User: How does a nanobody grip a helical surface where greasy side chains lie between charged ones? My target is a putative PIN family toxin component of a toxin-antitoxin system, from a Gemmatimonadota bacterium.

Target sequence: MSTDRVPRLVLDTNLFVGWIFRPQAPAPARILRDWSAGRLRVCTSPAVLREVRATLGRLPATALRRDVIFELLENPDVTEVLEEVADSGWRCADPEDDKFLHLALAAEADALLTSDRALLAVHDFPVPVLKSGQWLRESRRRTE

Starting nanobody: EVQLVESGGGLVQAGGSLRLSCVASGITIRNSLLAWYRQPPGNERDWVATIFRRIIAYADSVKGRFTVSRDNAKNTLYLQMNSLEPEDTATYYCWDFFDAIWGQGTLVTVSS

Predicted structure:
């Protein structure tokens, strides 16, 4: 049994959208599995939750998968909500995404998972910004 | 490795009942997004029911007649099928969304 605490992750809203529309995609599905099992902890904030609710609330015909995501987000055993997130001073090319940078620092996240080019392009950010597949490959190396 | 094994299928008269089981290994069903699907002869697989923690949903065609449940201690998913109709004849599969894994299936035949 590892003596390290579980990884702390911040997830881009589009990871959820991607899974809802393509639930067979292996990387997002594996992230949700590990999250559900408590092998990772998701950190979020009221600002991020408002975006998730607005974005997922507009999706037709996928209510069950949307409900699964909210069940996980609302489960304090696997999700931490940081009620106060300071402006970190970090910015990306899309200002609507700055909140993920602020959150990742406030949460002391081990990674921010996204496929968004604006977030991936932020140079020298102290928290790794990775695609889901990259996170999974790097996590697997640690168990050799 | 993740493995799902269905059982409990068989021949039953219309109006009868059956309970299907899906035993999982390599995963803990308590934290899994699991579903029952069925494939009528010569047709595509149709969704039947899904369970995730307290969230349960059913296809309209089975509401009120079928109940999905699980026993976390036995790591087993169940489908209780009541008031069976000939149209329920199919191979029934359990499915794990997170691992993208099917079971081998169990055949249910409902005779009139």
């Amino acid at each position: 049994m590892s003596t390290d605490r579980v990884p702390r992750l911040v997830l881009d809203t589009n990871l959820f959208v991607g899974w809802i529309f393509r639930p067979q995609a292996p990387a997002p599905a594996r992230i949700l599995r590990d999250w559900s099992a408590g092998r990772l902890r998701v950190c979020t904030s009221p600002a991020v939750l408002r975006e998730v609710r607005a974005t997922l609330g507009r999706l037709p015909a996928t209510a069950l998968r949307r409900d699964v995501i909210f069940e996980l987000l609302e489960n304090p055993d696997v999700t931490e909500v940081l009620e106060e997130v300071a402006d970190s001073g970090w910015r990306c090319a899309d200002p609507e995404d700055d909140k993920f940078l602020h959150l990742a620092l406030a949460a002391e996240a081990d990674a921010l998972l996204t496929s968004d080019r604006a977030l991936l392009a932020v140079h020298d950010f102290p928290v790794p910004v990775l695609k889901s597949g990259q996170w999974l490959r790097e996590s697997r190396r640690r168990t050799e | 490795e993740v493995q799902l094994v269905e059982s409990g299928g068989g021949l039953v008269q219309a109006g009868g009942s059956l309970r299907l089981s899906c035993v999982a290994s390599g995963i803990t069903i308590r934290n899994s997004l699991l579903a029952w699907y069925r494939q009528p002869p010569g047709n595509e697989r149709d969704w039947v029911a899904t369970i995730f923690r307290r969230i349960i949903a059913y296809a309209d065609s089975v509401k009120g007649r079928f109940t999905v449940s699980r026993d976390n201690a036995k790591n087993t998913l169940y489908l209780q099928m009541n008031s069976l109709e000939p149209e329920d004849t199919a191979t029934y599969y359990c499915w794990d969304f997170f691992d993208a894994i099917w079971g081998q299936g169990t055949l249910v035949t409902v005779s009139s």

Expert: It has to cover the nonpolar patch while giving nearby charges suitable partners. The structures and binding effects here, however plausible, are all predicted rather than measured. Numbering is sequential along each chain, with no antibody scheme.

The target presents nonpolar W19, L32, L64, V68 and L72, polar S36, positive R33, and negative D67 and E71. Each candidate is compared with the template, the best design so far, which begins as your sequence.

User: Should S to A at position 32 of the binder be avoided?

Expert: No, it boosts predicted binding. Neither side chain keeps steady contact with the target, so contacts don't explain the gain, though alanine might help CDR1 settle. The edit enters the template.

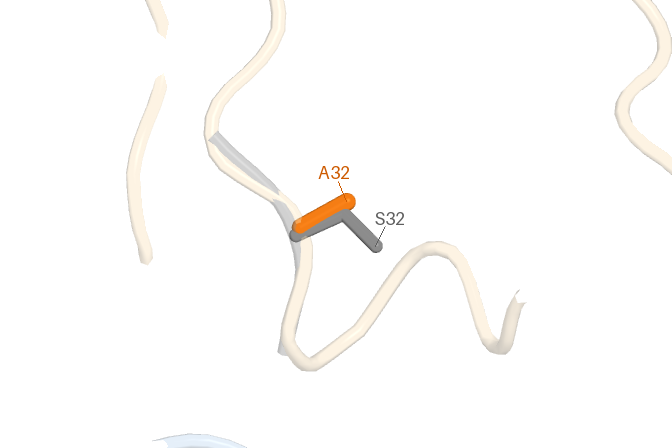
S to A at position 32, with no target residue near enough to draw; close-ups show old side chains in gray, new ones in orange and target residues in blue. These views use one predicted model apiece and draw its polar contacts as dashes; the text counts only contacts that most of the models share.

User: Which direction does binding move with R to L at position 53 plus R to G at position 54?

Expert: Sharply downward, in the prediction. In the template's CDR2, R53 forms a salt bridge with the target's E71, and R54 grazes it. The candidate has no reliable placement. Stripping both positive charges from beside an acid is a plausible cause, although glycine could also loosen the loop.

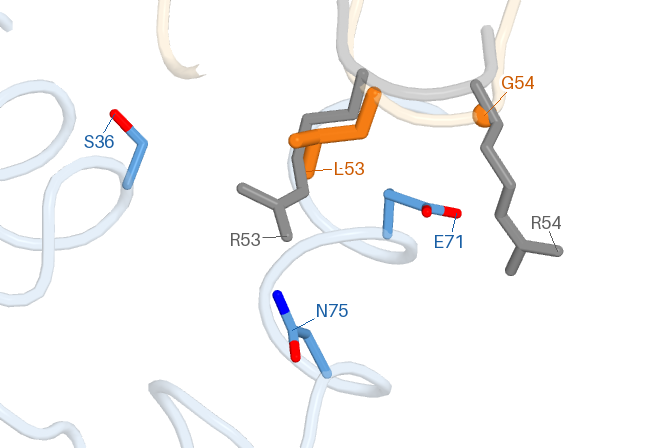
R to L at position 53 and R to G at position 54, with target S36, E71 and N75.

User: Should I expect L to Y at position 33 plus F to H at position 52 to boost binding?

Expert: No, expect a steep decline. The binder's L33, in CDR1, rests on target W19 and V68, while its F52, in CDR2, covers target S36, V68, E71 and L72. No convincing complex emerges after the edits. Both bring polar atoms to a largely greasy surface, and either could be responsible.

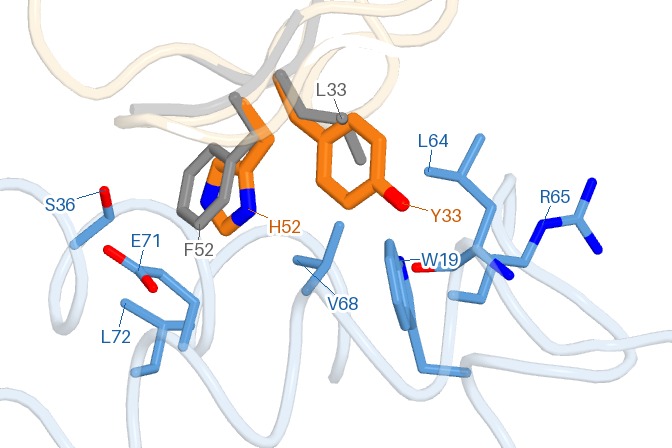
L to Y at position 33 and F to H at position 52, overlaid on the template's pose, with target W19, S36, V68, E71 and L72.

User: Tell me what F to I at position 52 does to affinity for the target.

Expert: It lowers predicted affinity greatly, leaving the binding mode unresolved. Isoleucine is still hydrophobic, so greasiness alone seems insufficient. The flat ring probably spans the target from S36 to L72 in a way a branched chain cannot.

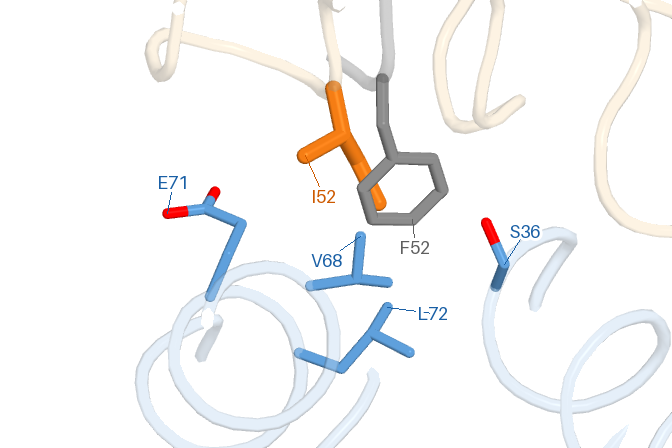
F to I at position 52, with target S36, V68, E71 and L72.

User: What happens to binding in the variant with L to Y at position 33 and F to W at position 97?

Expert: It is predicted to go down a long way, with no dependable pose. The binder's F97, in CDR3, only brushes target P23, whereas its L33 sits against target W19 and V68. Tyrosine at 33 has now appeared in two poor candidates and may crowd that spot, but it is never the sole edit.

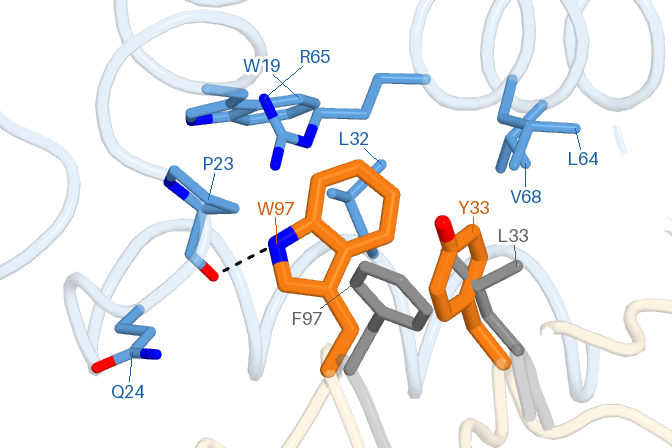
L to Y at position 33 and F to W at position 97, with target W19, P23, Q24 and V68.

User: Should R to K at position 53 be avoided?

Expert: No, modelled binding improves. Arginine forms a salt bridge with target E71. Lysine gives that up but still lies against E71, and it donates a hydrogen bond to the target's S36 backbone. Its compact tip may fit better while keeping positive charge near the acid. K53 joins A32 in the template.

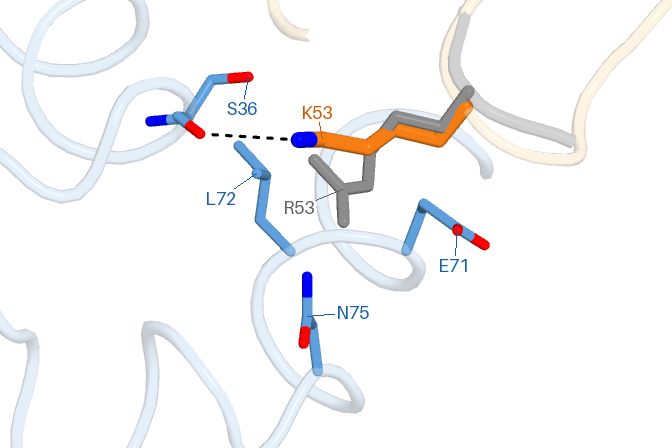
R to K at position 53, with target S36, E71, L72 and N75.

User: Which direction does binding move with F to P at position 97?

Expert: Far downward, by prediction, and the candidate finds no trustworthy position on the target. Losing the light touch on target P23 hardly explains that. Proline restricts the backbone and removes its amide hydrogen, so it may distort CDR3.

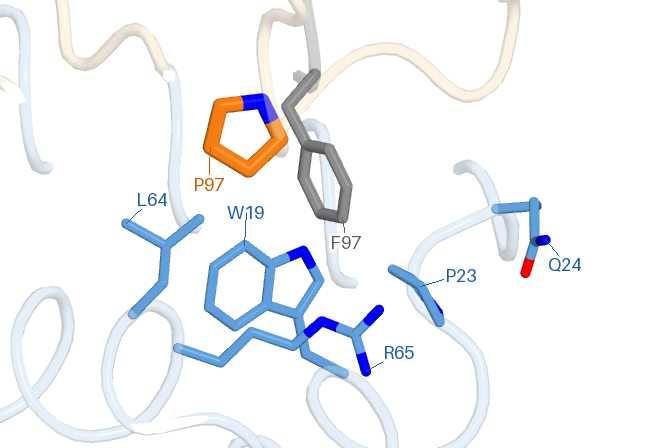
F to P at position 97, with target W19, P23 and Q24.

User: Should I expect L to F at position 33 plus D to H at position 99 to boost binding?

Expert: No, expect a large drop. The binder's F33 meets target W19 and V68, as leucine does. In CDR3, H99 replaces aspartate's salt bridge to target R33 with a hydrogen bond, and the binder's F98 gains a backbone hydrogen bond to that arginine. These may be poor substitutes for a charge pair, though the larger ring at 33 could share the blame.

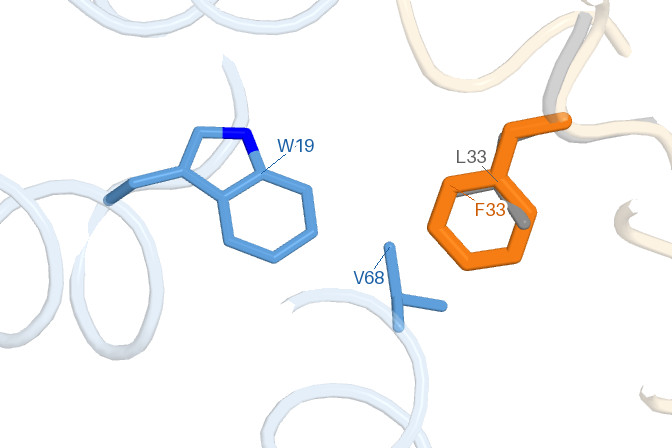
L to F at position 33, with target W19 and V68.

User: Tell me what F to T at position 98 does to affinity for the target.

Expert: It cuts computed affinity severely. The binder's F98, in CDR3, lies against target L32 and R33, where a ring can cover both leucine and arginine's long side chain. Small, polar threonine presumably leaves that surface uncovered, and the pose becomes uncertain.

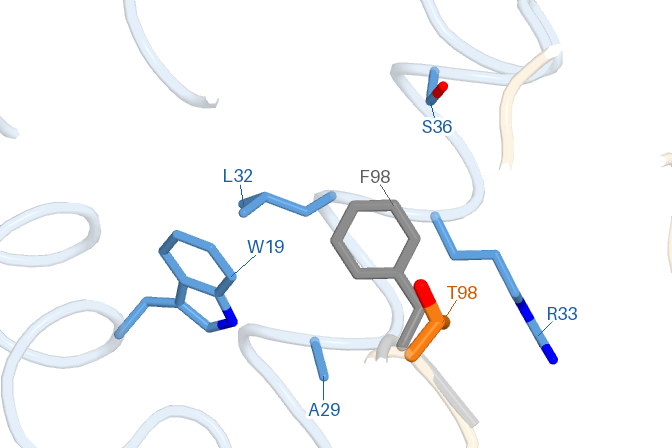
F to T at position 98, overlaid on the template's pose, with target W19, L32, R33 and S36.

User: What happens to binding in the variant with F to V at position 52?

Expert: The prediction is a heavy fall, without a credible binding mode. Valine is smaller still than isoleucine and probably cannot replace the ring's reach across target S36, V68, E71 and L72.

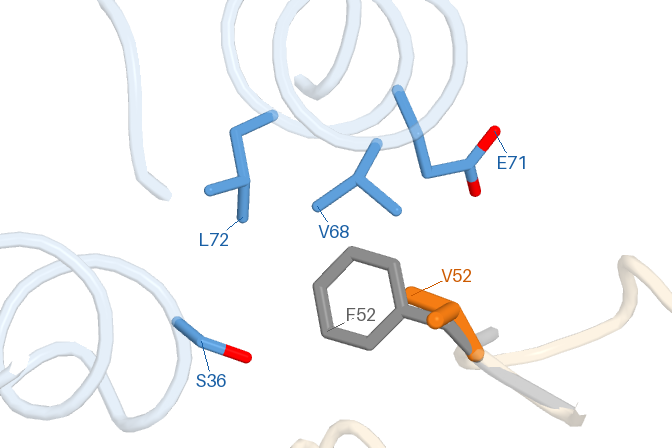
F to V at position 52, overlaid on the template's pose, with target S36, V68, E71 and L72.

User: Should N to T at position 31 plus A to L at position 100 be avoided?

Expert: No, together they give a large predicted boost. In CDR1, T31 keeps asparagine's backbone hydrogen bond to target S36 and its packing against S36 and A37. In CDR3, A100 has no lasting contact, but L100 reaches target Q24 and P26. Meanwhile, the binder's R54 stops packing against target E71.

Leucine against a proline ring is an attractive explanation, but neither edit appears alone, so the credit stays with the pair. Both enter the template.

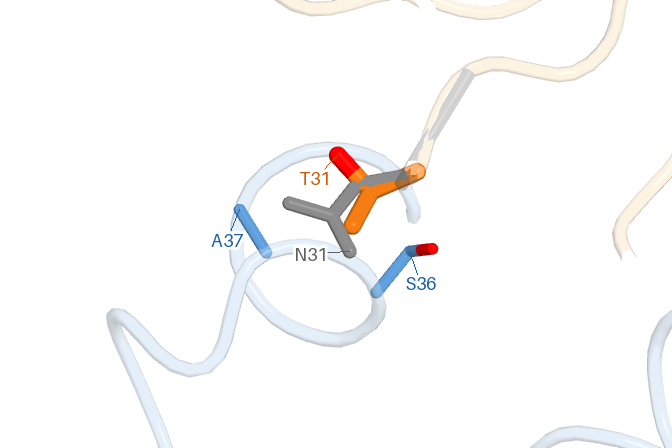
N to T at position 31, with target S36 and A37.

User: Which direction does binding move with F to W at position 52?

Expert: Downward, as modelled. Tryptophan retains target V68, E71 and L72 but loses S36, and the binder's T31 loses its hold on target S36 and A37. Binder W47 and T50 now contact target A63, and binder I55 meets target L64. The bigger ring seems to tip the nanobody toward that end of the site, at CDR1's expense.

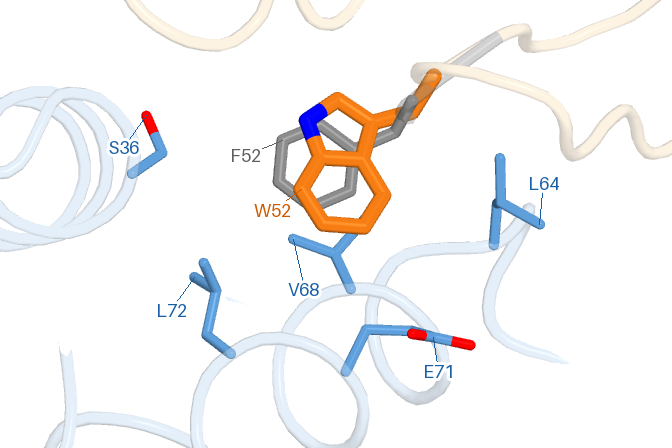
F to W at position 52, with target S36, L64, V68, E71 and L72.

User: Should I expect T to V at position 50 to boost binding?

Expert: No, expect a decline. This CDR2 position leans on target L64 with either side chain, so the contacts offer no explanation. The two are nearly the same shape, which suggests threonine's hydroxyl matters, perhaps within the binder.

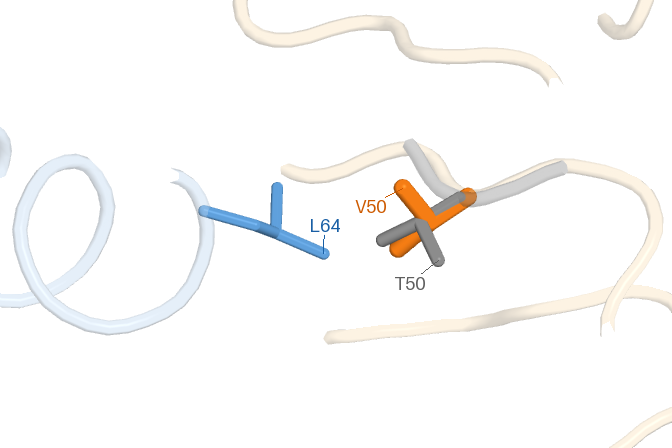
T to V at position 50, with target L64.

User: Tell me what T to I at position 31 plus F to W at position 98 does to affinity for the target.

Expert: The pair lowers predicted affinity. The binder's I31 keeps the backbone hydrogen bond and touches target A37, but no longer packs against S36. Its W98 adds target W19, S36 and V68 to L32 and R33, and its F97 settles on target P23. However, the salt bridge from binder R54 to target E71 disappears. Broader contact may come at the cost of fit elsewhere, though the edits cannot be separated.

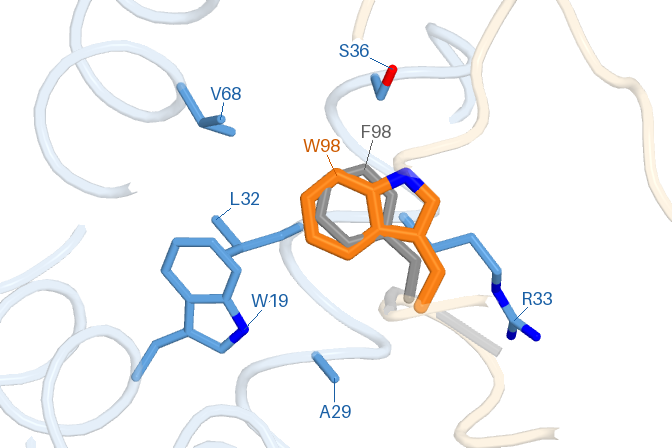
F to W at position 98, with target W19, L32, R33, S36 and V68.

User: What happens to binding in the variant with T to K at position 31 and T to V at position 50?

Expert: It is expected to go down sharply. The binder's V50 still meets target L64. Its K31 keeps the backbone hydrogen bond to target S36 and adds a hydrogen bond to A37's backbone, but loses the packing against S36. Since V50 alone costs less, lysine probably adds a penalty, perhaps because a long, charged chain suits these small residues poorly.

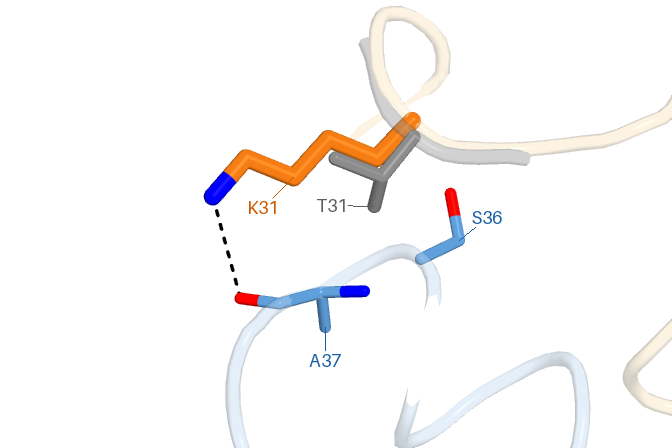
T to K at position 31, with target S36 and A37.

User: Should F to M at position 98 be avoided?

Expert: Yes, predicted binding drops steeply, and no clear docking arrangement remains. Methionine is nonpolar but flexible, and lacks the flat face that phenylalanine presents to target L32 and R33. Together with the threonine result, this suggests the spot prefers a ring.

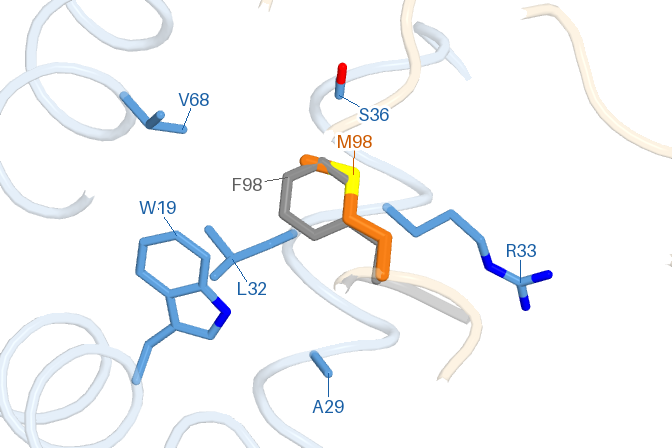
F to M at position 98, with target W19, L32, R33 and S36.

User: Which direction does binding move with R to N at position 54 plus I to H at position 55?

Expert: Strongly downward, according to the prediction. In CDR2, neutral N54 loses arginine's salt bridge to target E71 and finds no steady partner. H55 exchanges isoleucine's packing along target D67, V68 and E71 for contact with L64 and a hydrogen bond to E71.

Elsewhere, binder W47 and F97 pick up target A63 and P23, and target S36 passes from binder F52 to F98. These shifts apparently cannot repay the lost charge pair and nonpolar cover, though either edit might dominate.

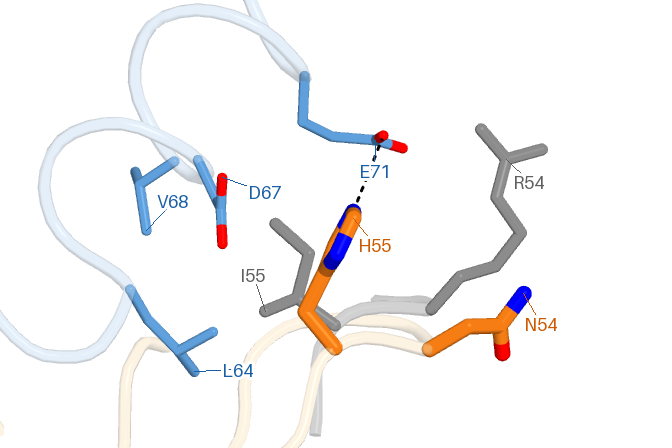
R to N at position 54 and I to H at position 55, with target L64, D67, V68 and E71.

User: Which design comes out best, and what does this target want?

Expert: The best carries N to T at position 31, S to A at position 32, R to K at position 53 and A to L at position 100. It is predicted to bind far better than the start, with a confidently modelled interface.

Final nanobody: EVQLVESGGGLVQAGGSLRLSCVASGITIRTALLAWYRQPPGNERDWVATIFKRIIAYADSVKGRFTVSRDNAKNTLYLQMNSLEPEDTATYYCWDFFDLIWGQGTLVTVSS

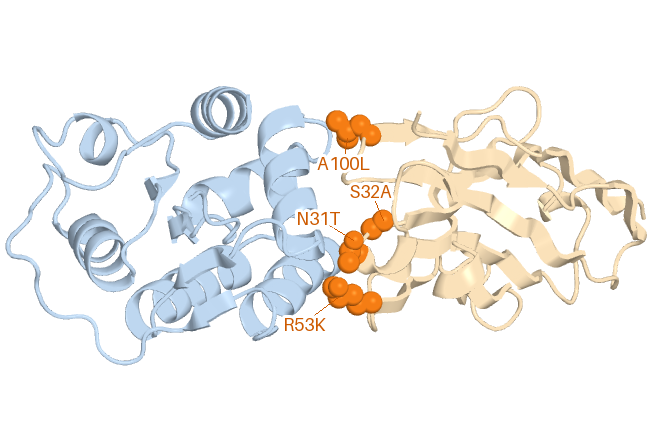
The whole final complex, with the target in pale blue, the binder in pale orange and side chains that differ from the start as orange spheres.

The predictions favor phenylalanine at binder position 52, over target S36, V68, E71 and L72, and at 98, over target L32 and R33. Around those rings, they favor binder L33 against target W19 and V68, binder I55 along target D67, V68 and E71, and binder T50 beside target L64.

They also favor complementary charges, with binder K53 and R54 at target E71, and binder D99 at target R33. Compact binder T31 at target S36 and A37 is favored together with nonpolar binder L100 at target Q24 and P26, while binder A32 seems to help indirectly. The preferences at 31, 33, 54, 55, 99 and 100 are less certain because they rest on paired edits.

The predictions argue against nonaromatic side chains at 52 or 98, tryptophan at 52, valine at 50 and proline at 97. More tentatively, they discourage rings at 33, long side chains at 31, and removing the charges that face target E71 and R33.